The starting design is a 118-residue nanobody set against a SecDF P1 head subdomain-containing protein from Burkholderia ubonensis.

Target: MSLRWAALFCACGLSTTVFAEPALFQLNSSCDFSDISLRIYKDGPYNSVTQEIPVSLYVTLTPDAQARMTEVTSRNLKKEIALVIDGKQIRVITVQEVIHNSNLQIPLNHRDVYDLLPKLLVKKEVGACSSR

Starting nanobody: QVQLVESGGGLVQAGGSLRLSCAASGSTLSIYIMGWYRQAPGKERELVAAINLVEDTTYYADSVKGRFTISRDNAKNTVYLQMNSLKPEDTAVYYCAADSASRPGPYWGQGTQVTVSS

Residues are numbered sequentially along each chain, without an antibody numbering scheme. The binder's CDR1 lies against target strand residues, including Arg91, Ile93, Gln105 and Pro107. CDR2 reaches the target's Val49 to Glu52 and Pro107 to Asn109, while CDR3 meets its Tyr41, Tyr46 and Gln105. All structures and changes in binding described here are computed, and none has been checked by measurement.

Trial 1, p.Tyr59Ile/p.Ser100Thr, ranks lower than the starting design, which remains the baseline. In CDR2, Ile59 rests on the target's Val49 as tyrosine did, and in CDR3, Thr100 keeps the backbone hydrogen bond to the target's Gln105. The binder even gains some packing elsewhere, so the contacts do not explain the drop.

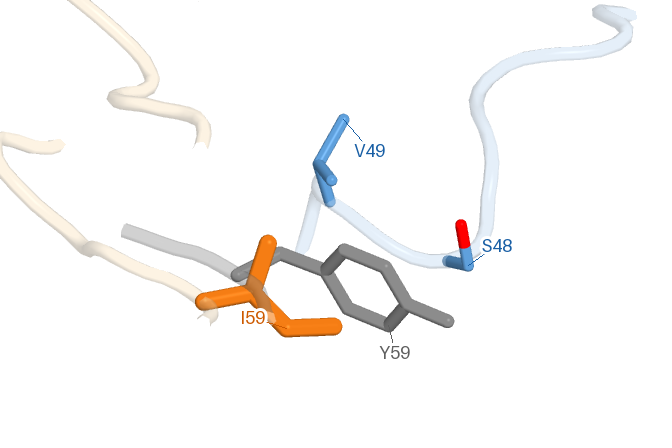
The p.Tyr59Ile swap near the target's Ser48 and Val49, with the old side chain gray, the new one orange and target residues blue. Throughout, dashed lines are the polar contacts of just the one model drawn; only those that persist from model to model count as bonds in the text.

Trial 2, p.Leu29Phe, is predicted to bind far worse. This CDR1 leucine lies against the target's Ile93 and hydrogen bonds through its backbone to Arg91. With phenylalanine, no reliable pose emerges, perhaps because the rigid ring cannot fit where leucine does.

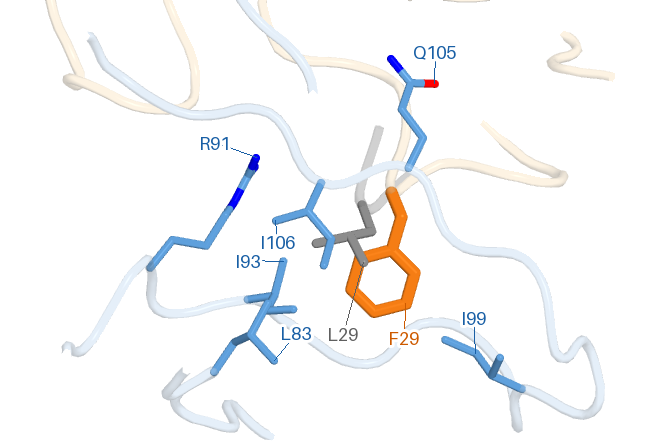
The p.Leu29Phe swap among target residues including Leu83, Arg91 and Ile93.

In trial 3, p.Ala101Val, the modelled interaction gets stronger. Alanine in CDR3 touched only the target's Tyr41, while valine also reaches Tyr46 and Pro54. Its extra methyl groups probably fill space between these rings. The binder also gains contacts with the target's Val49, though Ser102 loses its hydrogen bond to the target's Gln105. This design becomes the baseline.

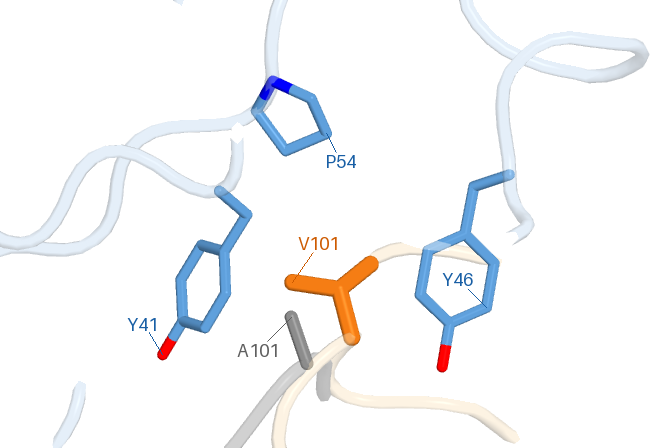
The p.Ala101Val swap with the target's Tyr41, Tyr46 and Pro54.

Trial 4, p.Ser27Thr/p.Thr57Ala, ranks much lower. In the baseline, Ser27 of CDR1 grazes the target's Glu97, and Thr57 of CDR2 leans on its Gln51. The variant has no dependable pose. Trimming Thr57 may remove useful packing, but either swap could be responsible.

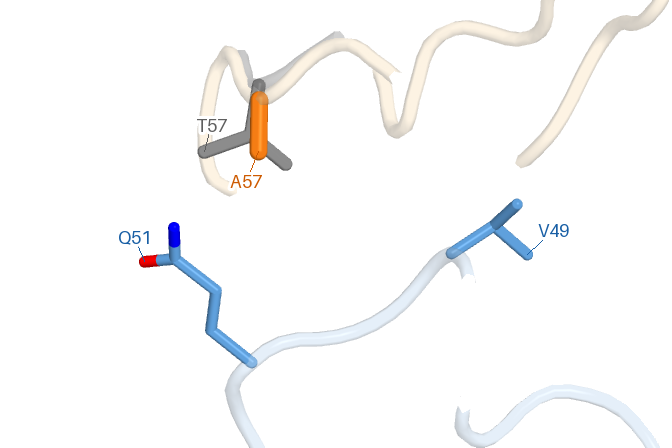
The p.Thr57Ala swap near the target's Val49 and Gln51, with the variant laid onto the earlier design's pose.

Trial 5, p.Val54Leu/p.Asp99Trp, is computed to be strongly unfavorable. Leu54 in CDR2 keeps valine's packing on the target's Pro107, Leu108 and Asn109, adding a backbone hydrogen bond to Asn109. Trp99 in CDR3 still touches the target's Tyr46 but lacks aspartate's hydrogen bond to it. The binder's Ile33, Asn52 and Ser100 lose contacts too, suggesting that the added bulk unsettles the loops.

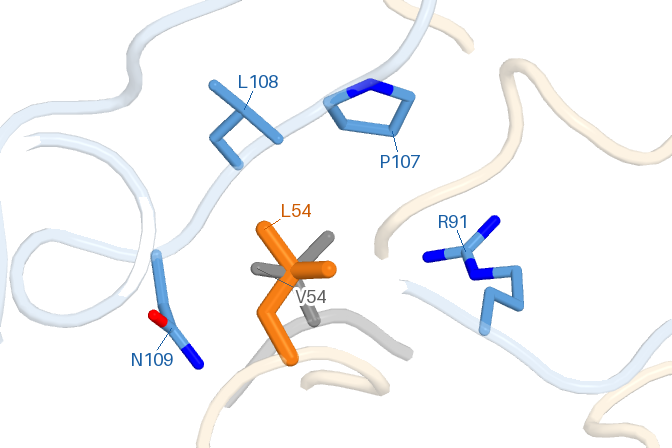
The p.Val54Leu swap with the target's Arg91, Pro107, Leu108 and Asn109.

With trial 6, p.Ile31Ala/p.Tyr32Trp, the modelled interaction gets weaker. Both sites are in CDR1. Trp32 keeps tyrosine's contacts with the target's Pro54 and Pro107, reaches Val55 and hydrogen bonds to Ser56. However, the pose shifts, and Ala31 lacks the backbone hydrogen bond Ile31 made to the target's Arg91. The new contacts may come at the cost of how the loop sits.

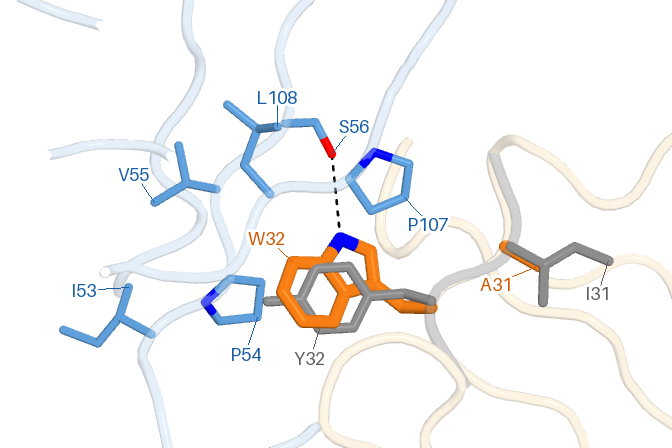
The p.Ile31Ala/p.Tyr32Trp swaps near target residues including Pro54, Val55, Ser56 and Pro107.

Trial 7, p.Gly26Asn/p.Asp99Val, ranks about level with the baseline and is not carried forward. Gly26 in CDR1 brushed the target's Gln96 and Glu97, and Asp99 hydrogen bonded to its Tyr46. Neither replacement holds a steady contact, and the binder takes a different pose, so the tie says little about these positions in the original arrangement.

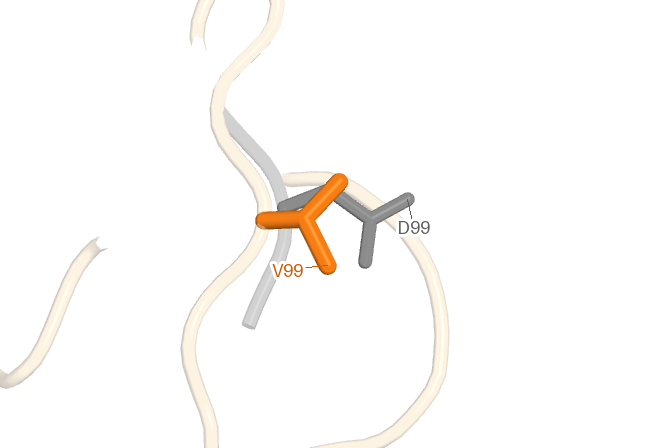
The p.Asp99Val swap, with the old binder laid onto the new pose and no target residue close enough to draw.

Trial 8, p.Ser30Phe, is predicted to bind much worse. Serine in CDR1 sits against the target's Gln105, and phenylalanine touches both Gln105 and Leu104. The wider contact does not account for the loss, though a large ring may be awkward so close to this strand.

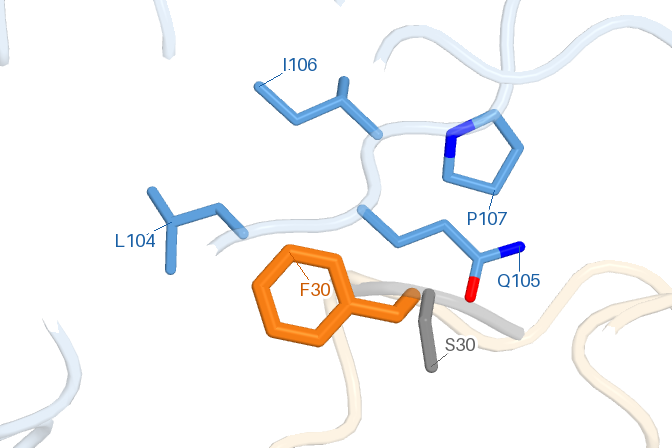
The p.Ser30Phe swap beside the target's Leu104 to Pro107.

Trial 9, p.Asn52Leu/p.Asp99Pro, ranks far lower. Asn52 in CDR2 hydrogen bonded to the backbone of the target's Val49, and Asp99 to its Tyr46. Neither new side chain can form such a bond, and proline may also distort CDR3. No trustworthy pose is found, leaving each swap's share unclear.

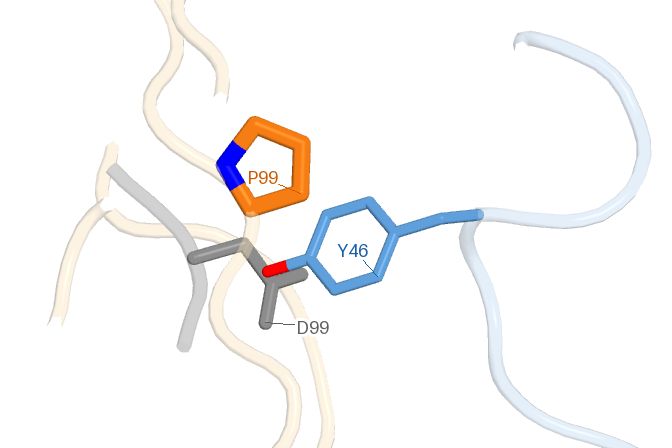
The p.Asp99Pro swap beside the target's Tyr46.

Trial 10, p.Asn52Met/p.Tyr59His, is computed to be favorable. Met52 trades the hydrogen bond for packing on the target's Val49 and Thr50, a plausible fit for a flexible, nonpolar side chain. His59 stays on that same valine, while the binder's Ile33 and Ala50 leave it. Ser102 regains its hydrogen bond to the target's Gln105. Neither swap can be credited alone, and both join Val101 in the baseline.

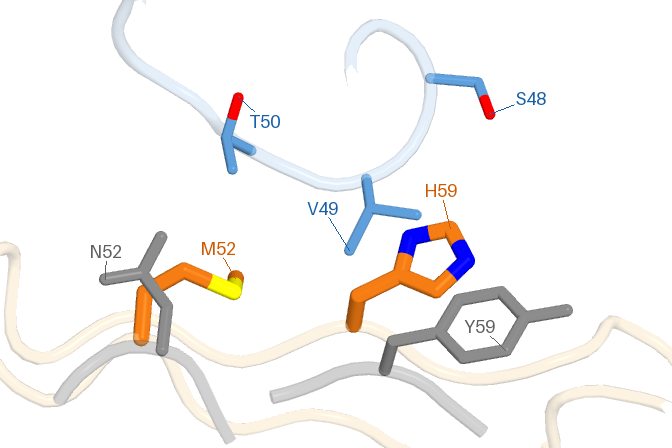
The p.Asn52Met/p.Tyr59His swaps with the target's Ser48, Val49 and Thr50.

In trial 11, p.Ser30Thr, the modelled interaction gets much weaker. Threonine touches the target's Gln105 just as serine did, but in CDR3, Ser100 loses its backbone hydrogen bond to that glutamine and Val101 comes off the target's Tyr46. Together with the phenylalanine result, this suggests that position 30 has little room even for an extra methyl group.

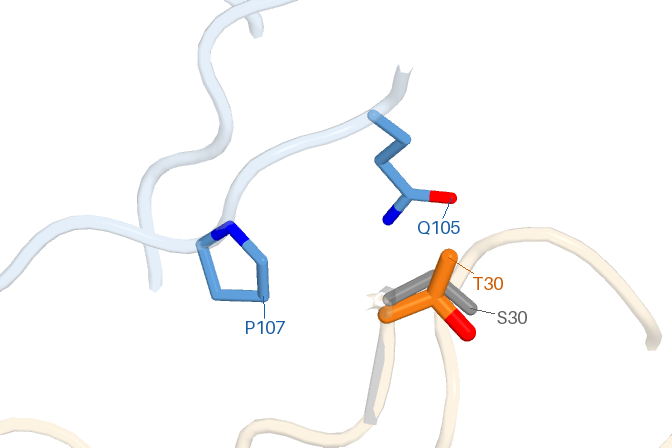
The p.Ser30Thr swap with the target's Gln105 and Pro107.

Trial 12, p.Glu55Phe/p.His59Tyr, ranks far below the baseline. Glu55 in CDR2 hydrogen bonds to the backbone of the target's Gln51 and Glu52, despite sharing a negative charge with the latter. Phenylalanine gives up those bonds and lies against the target's Glu52, Asn109 and His110, while the binder's Met52, Val54 and Thr57 also lose contacts. Tyr59 still meets the target's Val49. The lost bonds seem the likelier cause, though the swaps are not tested separately.

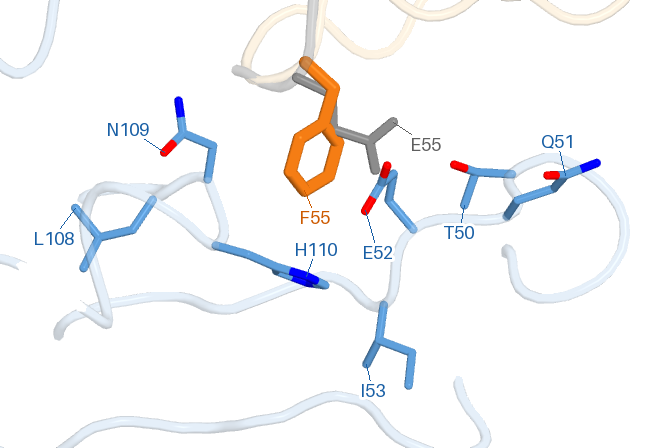
The p.Glu55Phe swap near target residues including Gln51, Glu52, Asn109 and His110.

Trial 13, p.Met52Tyr/p.Pro106Ile, is predicted to bind far worse. Tyr52 leaves the target's Val49 and Thr50 for Tyr46 and Asn47, hydrogen bonding to the Tyr46 backbone. In CDR3, Pro106 only skimmed that target tyrosine, and isoleucine makes no lasting contact. The binder's Ser27 and Val54 lose hydrogen bonds, so new contacts here may disturb the fit elsewhere.

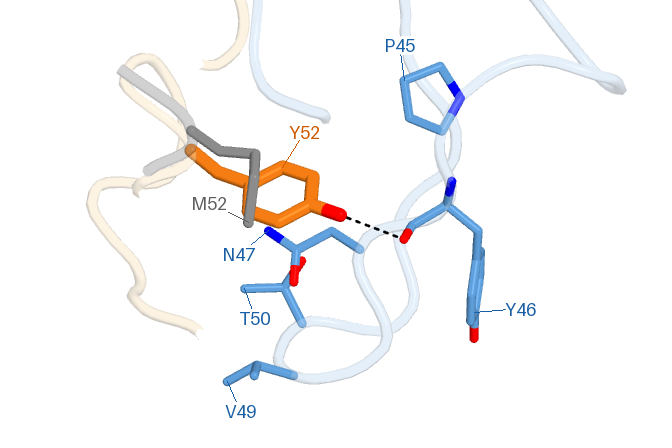
The p.Met52Tyr swap with the target's Pro45, Tyr46, Asn47, Val49 and Thr50.

Trial 14, p.Tyr32Phe/p.Ser100Thr, is computed to be unfavorable. Phe32 still lies on the target's Pro54 and Pro107, and Thr100 keeps the backbone bond to its Gln105. Yet the binder's Glu55, Val101 and Ser102 lose some packing. Thr100 also appeared in the lower-ranked trial 1, which casts suspicion on it without isolating it.

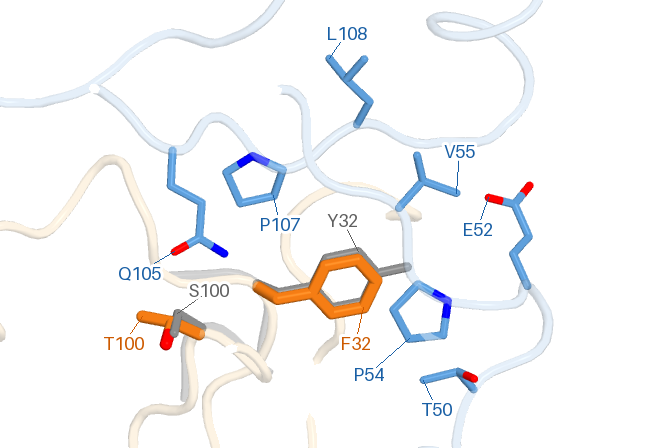
The p.Tyr32Phe/p.Ser100Thr swaps near target residues including Pro54, Gln105 and Pro107.

Trial 15, p.Ser102Val, ranks much lower. Serine in CDR3 touches the target's Tyr41 and hydrogen bonds to its Gln105. Valine touches both but has no hydroxyl to make the bond. Since trial 3 improved while losing that same bond, valine's branched bulk may matter as well.

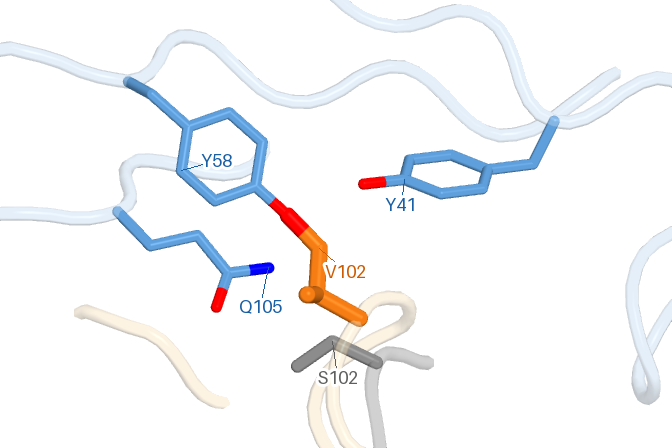
The p.Ser102Val swap with the target's Tyr41, Tyr58 and Gln105.

The best design is the one from trial 10, carrying p.Asn52Met/p.Tyr59His/p.Ala101Val. It ranks far above the start, and its interface is predicted with confidence.

Final nanobody: QVQLVESGGGLVQAGGSLRLSCAASGSTLSIYIMGWYRQAPGKERELVAAIMLVEDTTHYADSVKGRFTISRDNAKNTVYLQMNSLKPEDTAVYYCAADSVSRPGPYWGQGTQVTVSS

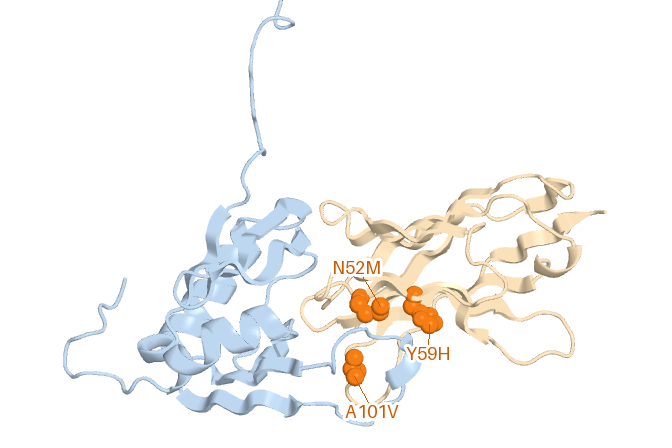
The final complex, with the target pale blue, the binder pale orange and side chains that differ from the start as orange spheres.

For this target, the predictions favor modest nonpolar packing in two places. Binder position 101 suits valine against the target's Tyr41, Tyr46 and Pro54, and Met52, paired with His59, suits the patch around the target's Val49. Near the target's Gln105, they favor small, unbranched serines at binder positions 30 and 102, and more tentatively at 100.

They also favor keeping the binder's Leu29 against the target's Ile93. With less certainty, because the swaps came in pairs, they favor Ile31 by the target's Arg91, Tyr32 and Val54 by its Pro107, Glu55 bonded to its loop backbone and Asp99 bonded to its Tyr46. The main things to avoid are aromatic rings at binder positions 29 and 30, branching at 30 and 102, and probably extra bulk bought at the expense of existing hydrogen bonds.